The target is a haloacid dehalogenase from Candidatus Magasanikbacteria, possibly a single domain of the full protein, with this sequence: MAKNLIGKKPTVVFDFDNTLFDAMQLKFLFRAIAQANGFSDEQSRAFYSAARNEQDGIIAITLARYVDEVRRRCQVEGRNIDEIATGAVVGEIQKKGAGLLLSGARELLEFCQQKKLNYYLLSLGVRDWQLEKMRWVKIDKIFSDKNTVFTVKENGGKAEALRALFGADFTGKNTVLFNDRADESAELLLAFNDLVVFLRRDTRDERSSGEKVMANLRADYEDRIVIADGLLELLKIFKKYVS

The starting binder is a nanobody (VHH) of 126 residues: EVQLVESGGGLVQAGDSLRLSCTASGRIPTAYLLAWFRQAPGKEREFVSVISRLFDSTDYADSVRGRFSISADSAKNTVYLQMNSLKPEDTAVYYCAVIRLRAYSTTYREEDVVHWGQGTQVTVSS

The predicted pose of the binder on its target:
């Protein structure tokens, strides 16, 4: 028997990276910074993992942290980072950043505005960096301090952020989360028995996108999980609840 | 309430193999982790092995890596621990456990265990 977990005016929570914003493509663009300083493609990818390491008690990746890792690697080789070439590549990344809103994201946000839904951004990451990416894609005016929460894994991640936002007794009633990661989605669905997740499957995420993983999520959560390869398809399904 | 029942423990000699089984009384969502812990006499309970059925992946404590193998049979609601090349230091009570998934985590803490089995004794004589 299917549960009716979503009313006609649900609360909506949005993940940002790889849900609304193409963080996977941005990760790809970072490689040009290392390559402009003479590092190989393999090194460029390794530097991303290294820059994501804990710094000052925070595990996160930012453009600034990636540049710092490249600078450190240059110093290990006895040379200085090429400031002019690096600056030019960073500028080009910022220009390309305007195109990194995922297809269907603006339509989904406009639908929430048109229906006057309560909606929030909940993002794992460094506040100023996440805000910069939001400015690139011009959704920064949609999300103010009142409806935006930034957190990091070290602060208990998104589960603790949801409890802080909606109360210690939050169960996910009448709440929809748009997300991309299977592991994080499964964790949140286990933590909040009434939560519904709309999962954007990103086939570039080899671990999270496999057909077996998707089948397991559907079997575990049934009508509490909705999976599609794009936000427009998720929006089509979501509209059926909100009318 | 889900109950976990271990079986397959016993007395064996060093170098022998033994297979433990843990059967759940009902279906456990694949997002939960299934694990084995053990407690040797006079020691704290320690992690042995874990399987994620959601991601089809396994992990092992360094002390057993290469000798022990964890697997699951979803049709039977059963998780197995194949223990090869047993040593006297493997002597312990072995516990089956269901662990809450923590995204981005590579550690397996007792505080995340939501169900424990009763335990089965494994004794390895020299």
């Amino acid at each position: 028997m299917a549960k009716n977990l979503i009313g006609k005016k649900p609360t909506v929570v949005f993940d940002f990276d790889n849900t609304l914003f193409d963080a996977m493509q941005l990760k790809f663009l970072f490689r040009a910074i290392a390559q402009a300083n003479g590092f190989s493609d393999e090194q460029s990818r390794a530097f991303y993992s290294a820059a994501r390491n804990e710094q000052d008690g925070i595990i996160a990746i930012t453009l600034a942290r990636y540049v710092d890792e490249v600078r450190r690697r240059c110093q290990v080789e006895g040379r200085n980072i090429d400031e002019i070439a690096t600056g030019a590549v960073v500028g080009e990344i910022q220009k390309k950043g305007a195109g990194l809103l995922l297809s269907g994201a603006r339509e989904l946000l406009e639908f929430c505005q048109q229906k006057k839904l309560n909606y929030y951004l909940l993002s794992l990451g460094v506040r100023d960096w996440q805000l910069e990416k939001m400015r690139w894609v011009k959704i920064d005016k949609i999300f103010s301090d009142k409806n935006t929460v930034f957190t990091v894994k070290e602060n208990g991640g998104k589960a603790e952020a949801l409890r802080a936002l909606f109360g210690a007794d939050f169960t996910g009633k009448n709440t929809v989360l748009f997300n991309d990661r299977a592991d994080e989605s499964a964790e949140l669905l286990l933590a909040f028995n009434d939560l519904v997740v709309f999962l954007r499957r990103d086939t570039r995420d080899e671990r999270s996108s496999g057909e077996k993983v998707m089948a397991n999520l559907r079997a575990d959560y049934e009508d509490r999980i909705v999976i599609a390869d794009g936000l427009l398809e998720l929006l089509k399904i979501f509209k059926k609840y909100v009318s | 309430e889900v109950q976990l029942v271990e079986s397959g423990g016993g007395l064996v000699q060093a170098g022998d193999s033994l297979r433990l089984s843990c059967t759940a009384s009902g279906r456990i969502p694949t997002a939960y982790l299934l694990a084995w812990f053990r407690q040797a006499p006079g020691k704290e309970r320690e992690f042995v092995s874990v399987i994620s059925r959601l991601f089809d992946s396994t992990d092992y404590a360094d002390s057993v890596r290469g000798r022990f193998s964890i697997s699951a049979d979803s049709a039977k609601n059963t998780v197995y621990l194949q223990m090869n090349s047993l040593k006297p230091e493997d002597t312990a009570v072995y516990y089956c456990a269901v662990i809450r998934l923590r995204a981005y985590s590579t550690t397996y803490r007792e505080e995340d265990v939501v169900h424990w089995g009763q335990g089965t004794q494994v004794t390895v004589s020299s």

The site is largely helical. One stretch of the target presents Ala182, Asp183, Glu184, Ala186, Glu187 and Leu190, and another presents Arg207, Lys212, Val213, Asn216, Leu217, Asp220 and Tyr221. Leu124, on a strand, and the loop residues Lys153 and Arg181 complete the surface. The nanobody meets it with CDR1 near the target's Asp220, CDR2 near Val213 and Asn216, and CDR3 near Asp183 and Lys153. Residues are numbered sequentially along each chain, without an antibody numbering scheme.

All structures and binding outcomes described here are computed, not measured. Each design is built on the best one so far, called the template, and compared with it. Mutations always refer to the binder.

Introducing p.Pro29Asp into the binder leaves its predicted affinity for the target about the same. Pro29, in CDR1, rests against the target's Asp220. The aspartate instead touches Leu190 and forms a hydrogen bond with Tyr221, but it also brings a negative charge close to Asp220. The binder's Thr30 loses contact with Asn216, while its Ala31 loses a backbone hydrogen bond to Asp220 and its contact with Tyr221. Gains and losses appear to cancel, and the starting sequence remains the template.

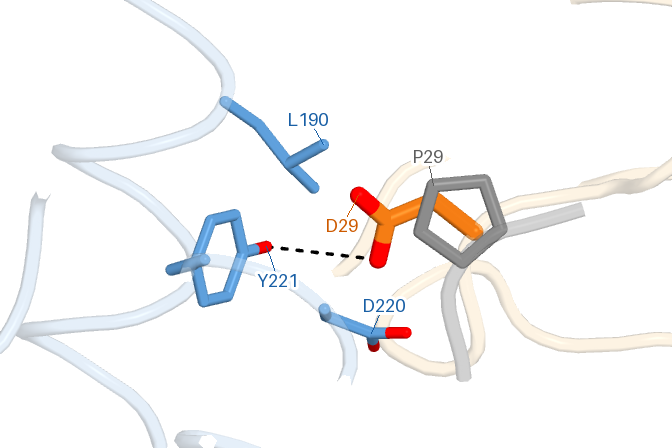
The p.Pro29Asp mutation, with the old side chain in gray, the new one in orange, and the target's Leu190, Asp220 and Tyr221 in blue. The close-ups each come from a single predicted structure, whose polar contacts are dashed; the text counts only contacts that most of the models share.

Following p.Leu101Asp, the complex shows severely impaired binding in the prediction. Leu101, in CDR3, lies against the target's Asp183, with Glu187 nearby. The variant cannot be placed reliably on the target, so its contacts are unknown. A likely explanation is that it trades a nonpolar surface for a carboxylate in an already acidic neighborhood. The mutation is discarded.

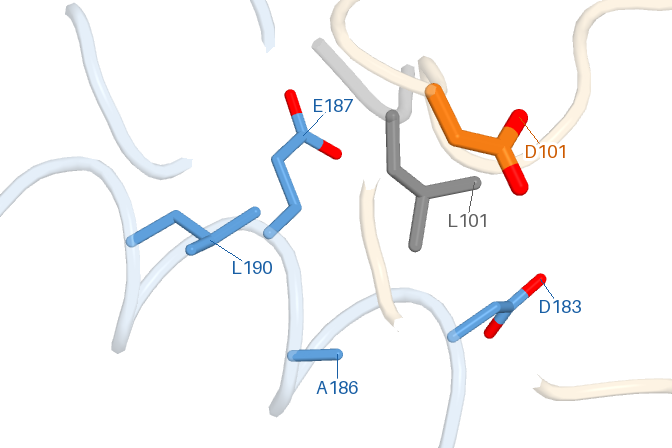
The p.Leu101Asp mutation beside the target's Asp183, Ala186, Glu187 and Leu190.

The computed result for p.Arg102Tyr is a large setback. In the template, Arg102 of CDR3 forms a salt bridge with the target's Glu187. Tyrosine has no positive charge to offer and replaces a flexible chain with a rigid ring. No dependable binding geometry emerges, perhaps for either reason, and arginine stays.

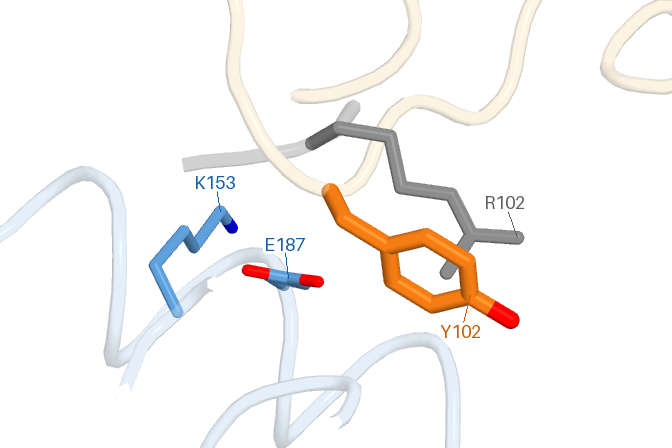
The p.Arg102Tyr variant laid onto the template's pose, with the target's Lys153 and Glu187.

If you make p.Phe55Tyr/p.Leu101Gln in this binder, predicted binding to the target goes sharply down. Phe55, in CDR2, contacts the target's Ala182, Asp183, Arg207 and Val213, while Leu101 contacts Asp183. Both replacements add polar groups, which are costly to bury without hydrogen-bond partners, and the model finds no convincing arrangement for the complex. The two effects cannot be separated, although this is another unfavorable design that lacks Leu101. Neither mutation is kept.

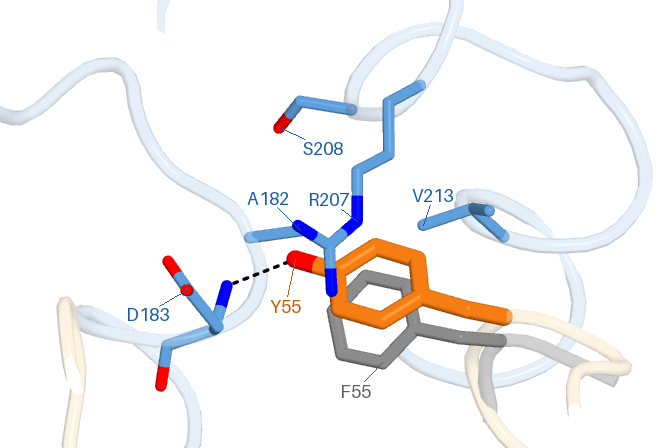
The p.Phe55Tyr mutation among the target's Ala182, Asp183, Arg207, Ser208 and Val213.

The CDR2 mutation p.Asp56Leu greatly weakens modelled binding. Asp56 forms a salt bridge with the target's Lys212, and leucine, though similar in shape, cannot pair with a charge. The position of the variant on the target is too uncertain to interpret, but the loss of that pairing is a plausible cause. The template is unchanged.

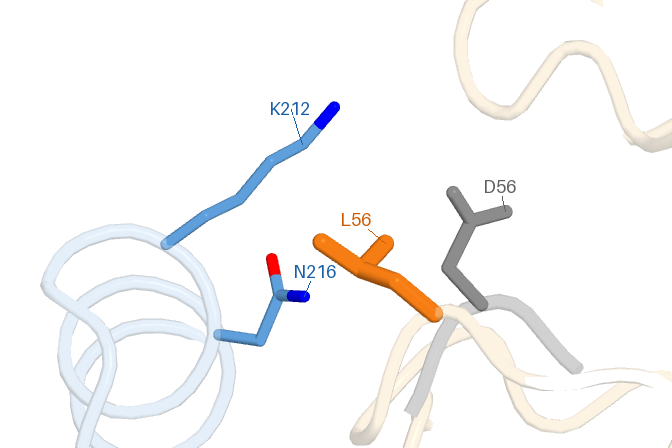
The p.Asp56Leu mutation near the target's Lys212 and Asn216.

Introducing p.Phe55Asp into the binder increases its predicted affinity. The aspartate gives up the ring's contacts with the target's Ala182, Asp183 and Val213, but stays against Arg207 and forms a salt bridge with it. The binder's Leu54 now reaches Ala182 and Asp183, taking over part of the vacated surface. In CDR1, Ala31 gains contact with Ala186 and lets go of Asp220 and Tyr221, and Pro29 eases away from Asp220. A short acidic residue apparently suits this spot by complementing the arginine while leaving room for its neighbor. This design becomes the template.

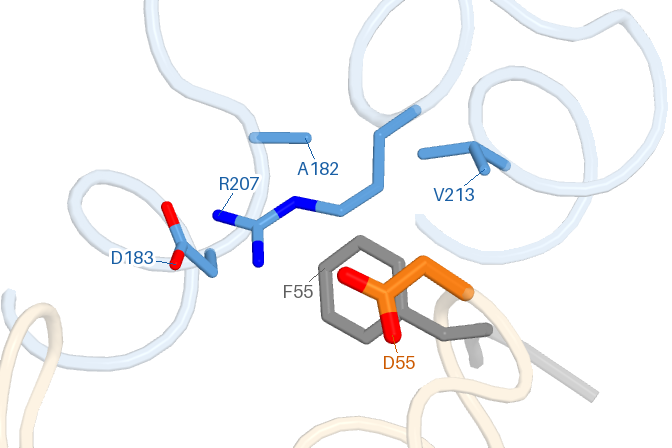
The p.Phe55Asp mutation with the target's Ala182, Asp183, Arg207 and Val213.

Following p.Thr30Ser, the complex shows improved binding in the model. Thr30, in CDR1, hydrogen-bonds to the target's Asp220 through both backbone and side chain, and also touches Asn216. Serine, which lacks threonine's methyl group, keeps the hydrogen bonding and drops the Asn216 contact. Elsewhere, the binder's Asp56 settles closer against Lys212. The contacts do not clearly explain the gain, though they suggest that the hydroxyl is the useful part of this side chain. Ser30 joins Asp55 in the template.

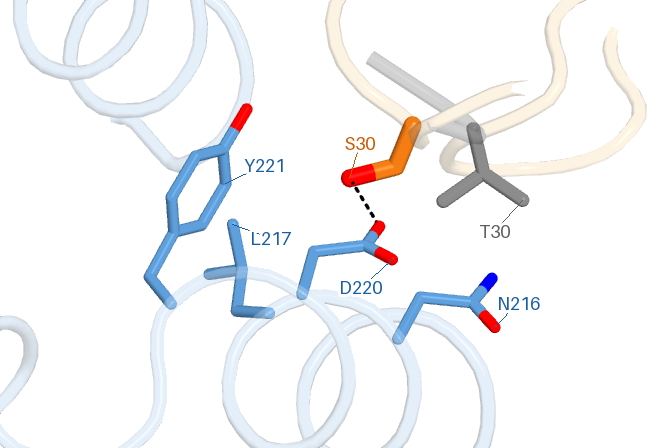
The p.Thr30Ser mutation beside the target's Asn216, Leu217, Asp220 and Tyr221.

For p.Tyr104Leu, the predicted result is a setback. In the current template, Tyr104 of CDR3 lies against the target's Leu124, Lys153, Arg181 and Glu184, with a hydrogen bond to Glu184 and a backbone hydrogen bond to Lys153. Leucine preserves the interactions with Leu124 and Lys153 but loses those with Arg181 and Glu184, and the binder's Asp56 sits less closely against Lys212. Nonpolar bulk alone seems insufficient where tyrosine offers both reach and a polar tip. Tyrosine is retained.

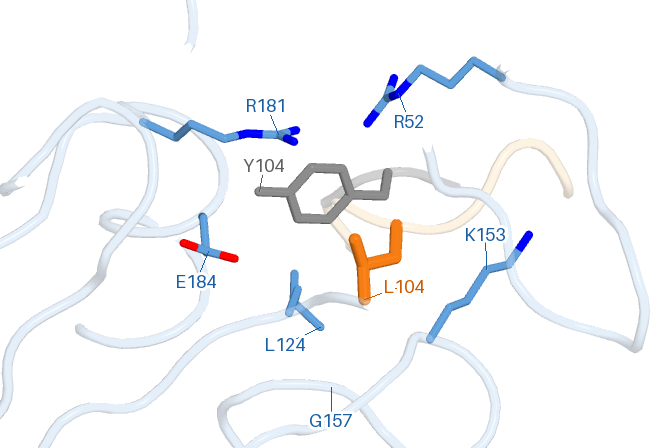
The p.Tyr104Leu mutation with the target's Arg52, Leu124, Lys153, Gly157, Arg181 and Glu184.

If you make p.Leu54Asn in this binder, computed binding falls steeply. Leu54, in CDR2, fits among the target's Ala182, Asp183, Val213 and Leu217, and its backbone hydrogen-bonds to Asn216. The asparagine variant has no well-defined placement. Its amide is probably a poor substitute for leucine in this mostly nonpolar recess, and the mutation is dropped.

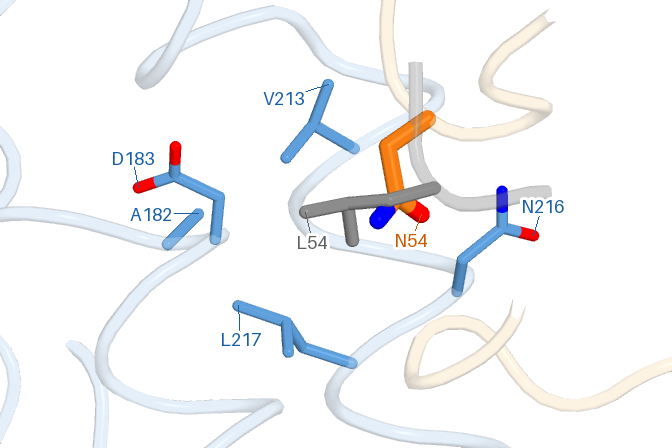
The p.Leu54Asn mutation among the target's Ala182, Asp183, Val213, Asn216 and Leu217.

The CDR1 and CDR2 pair p.Ser30Thr/p.Ser57Arg leaves predicted binding essentially as it is. Restoring threonine recovers the contact with the target's Asn216 and preserves the hydrogen bonding to Asp220. Ser57 only grazes the target's Arg207, and arginine brings a like charge close to it. The closer fit of Asp56 against Lys212 is also lost. Given the earlier advantage of Ser30, these changes might suggest a decline, and the contacts do not explain why none appears. The template keeps both serines.

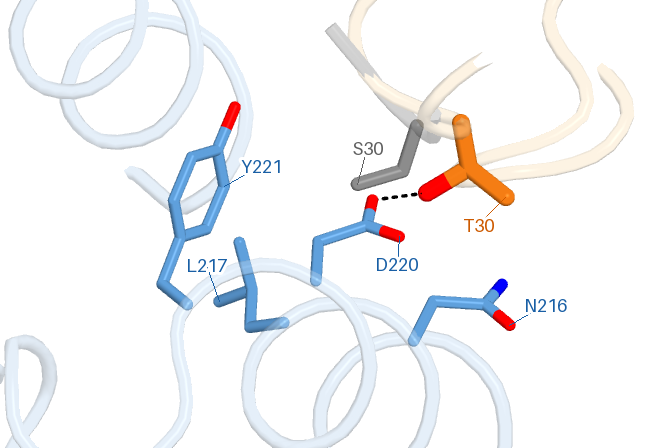
The p.Ser30Thr mutation beside the target's Asn216, Leu217, Asp220 and Tyr221.

Introducing p.Leu54Ile into the binder greatly decreases its expected affinity. Isoleucine keeps the contacts with the target's Ala182, Asp183 and Val213 and the backbone hydrogen bond to Asn216, but it no longer reaches Leu217. Asp56 again loosens against Lys212. The two side chains are isomers, with isoleucine branching closer to the backbone. Together with the asparagine result, this suggests that the recess needs leucine's shape as well as its nonpolar character. Leu54 stays.

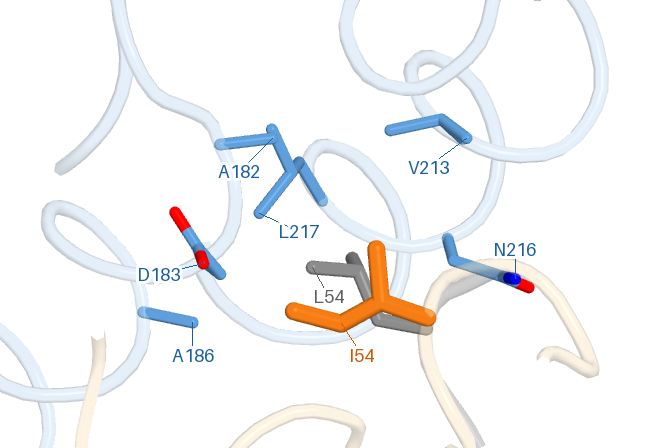
The p.Leu54Ile mutation with the target's Ala182, Asp183, Ala186, Val213, Asn216 and Leu217.

Following p.Tyr104Ser, the modelled complex shows impaired binding. Of the target residues that tyrosine touches, serine retains only Lys153, and the hydrogen bonds to Lys153 and Glu184 disappear. The binder's Arg100 gains contact with Leu190, while Asp56 fits less closely against Lys212. Serine supplies a hydroxyl without the ring, and leucine supplied bulk without the hydroxyl, so the position appears to want both. The template is unchanged.

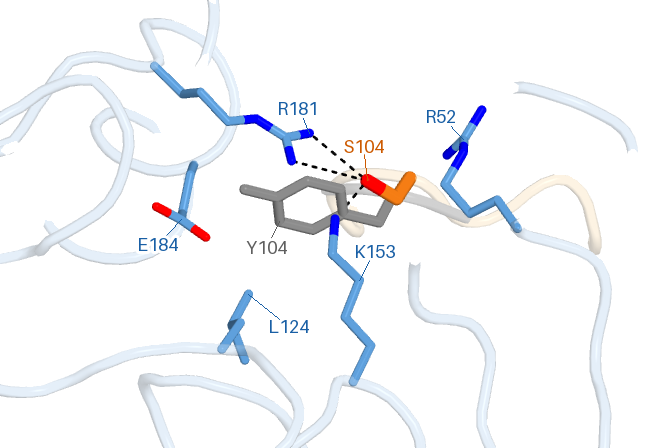
The p.Tyr104Ser mutation with the target's Arg52, Leu124, Lys153, Arg181 and Glu184.

The computed outcome of p.Asp56Tyr/p.Arg102Ser is a large setback. Tyr56 only brushes the target's Lys212 and Asn216, and the salt bridge to Lys212 is gone. Arg102 has only slight contact with Glu187 in this template, as does the serine replacing it. The binder's Tyr104 also loses its backbone hydrogen bond to Lys153 and its contact with Arg181. The lost salt bridge fits the result for p.Asp56Leu, but a single mutation at position 102 was damaging too, so neither change can be singled out. Both are discarded.

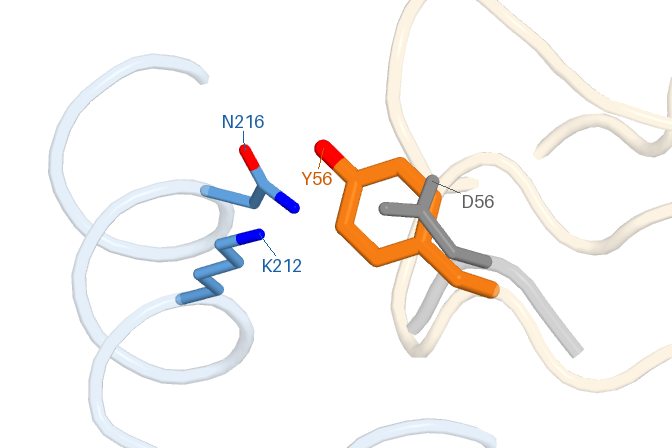
The p.Asp56Tyr mutation near the target's Lys212 and Asn216.

If you make p.Ser105Asp in this binder, predicted binding stays about where it is. Ser105, in CDR3, lies at the edge of the interface and hardly meets the target's Lys153. An aspartate could in principle pair with that lysine, but it makes no persistent contact with the target. The closer fit of Asp56 against Lys212 is lost here too, which suggests that this detail matters little by itself. The mutation is not carried forward.

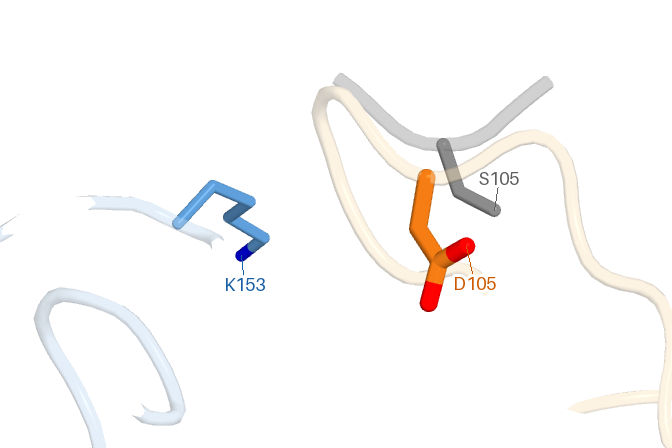
The p.Ser105Asp mutation near the target's Lys153.

The CDR1 and CDR3 pair p.Pro29Gly/p.Ser105Val strengthens predicted binding. Gly29, like the proline in this template, only skims the target's Asp220, and Val105 makes no lasting target contact. The binder's Tyr104 gains a hydrogen bond to Arg181, while Asp56 loosens against Lys212 but keeps its salt bridge. The benefit may be indirect, since glycine frees the backbone and valine restricts it, and either could alter how a loop sits. Neither mutation is tested alone, so the credit belongs to the pair, and both enter the template.

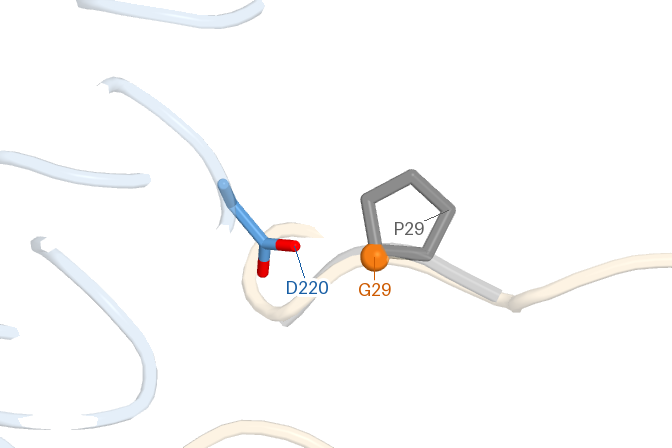
The p.Pro29Gly mutation near the target's Asp220.

The best design overall carries p.Pro29Gly/p.Thr30Ser/p.Phe55Asp/p.Ser105Val. It is predicted to bind far better than the starting nanobody, with moderate confidence in the modelled interface. Its sequence is: EVQLVESGGGLVQAGDSLRLSCTASGRIGSAYLLAWFRQAPGKEREFVSVISRLDDSTDYADSVRGRFSISADSAKNTVYLQMNSLKPEDTAVYYCAVIRLRAYVTTYREEDVVHWGQGTQVTVSS

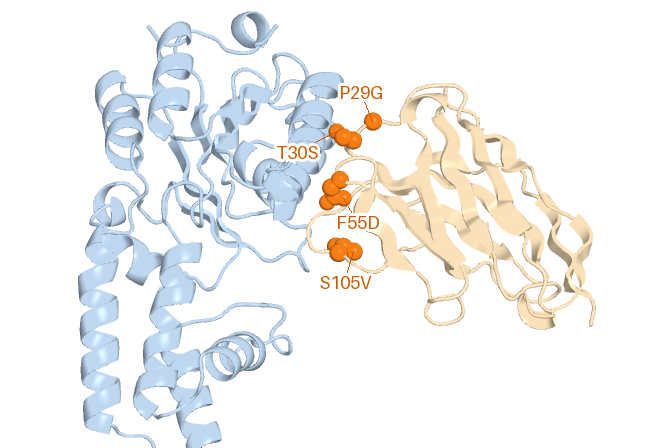
The whole final complex, with the target in pale blue, the binder in pale orange, and the side chains that differ from the start as orange spheres.

Against this target, the predictions favor a binder with closely fitted side chains surrounded by complementary charges. Position 54 calls for leucine to fill the recess formed by the target's Ala182, Asp183, Val213 and Leu217. Position 104 calls for tyrosine, which spans Leu124, Lys153 and Arg181 and can hydrogen-bond at its tip. Aspartate is favored at position 56, opposite Lys212, and at position 55, although the salt bridge from Asp55 to Arg207 is not a steady feature of the final model. Leu101 against Asp183 and Arg102 near Glu187 are best preserved, even though the arginine's contact also fades.

In CDR1, the models favor a small hydroxyl side chain at position 30 for the target's Asp220, which also pairs with the binder's Arg27, a residue left untested. The binder's Ala31, Tyr32 and Arg100, likewise untested, cover Leu190. Positions 29 and 105 tolerate change, and glycine and valine there are favored as a pair. The predictions argue against an acid at position 101, removal of the charge at 56 or 102, a smaller side chain at 104, and either a polar or a differently branched substitute for Leu54.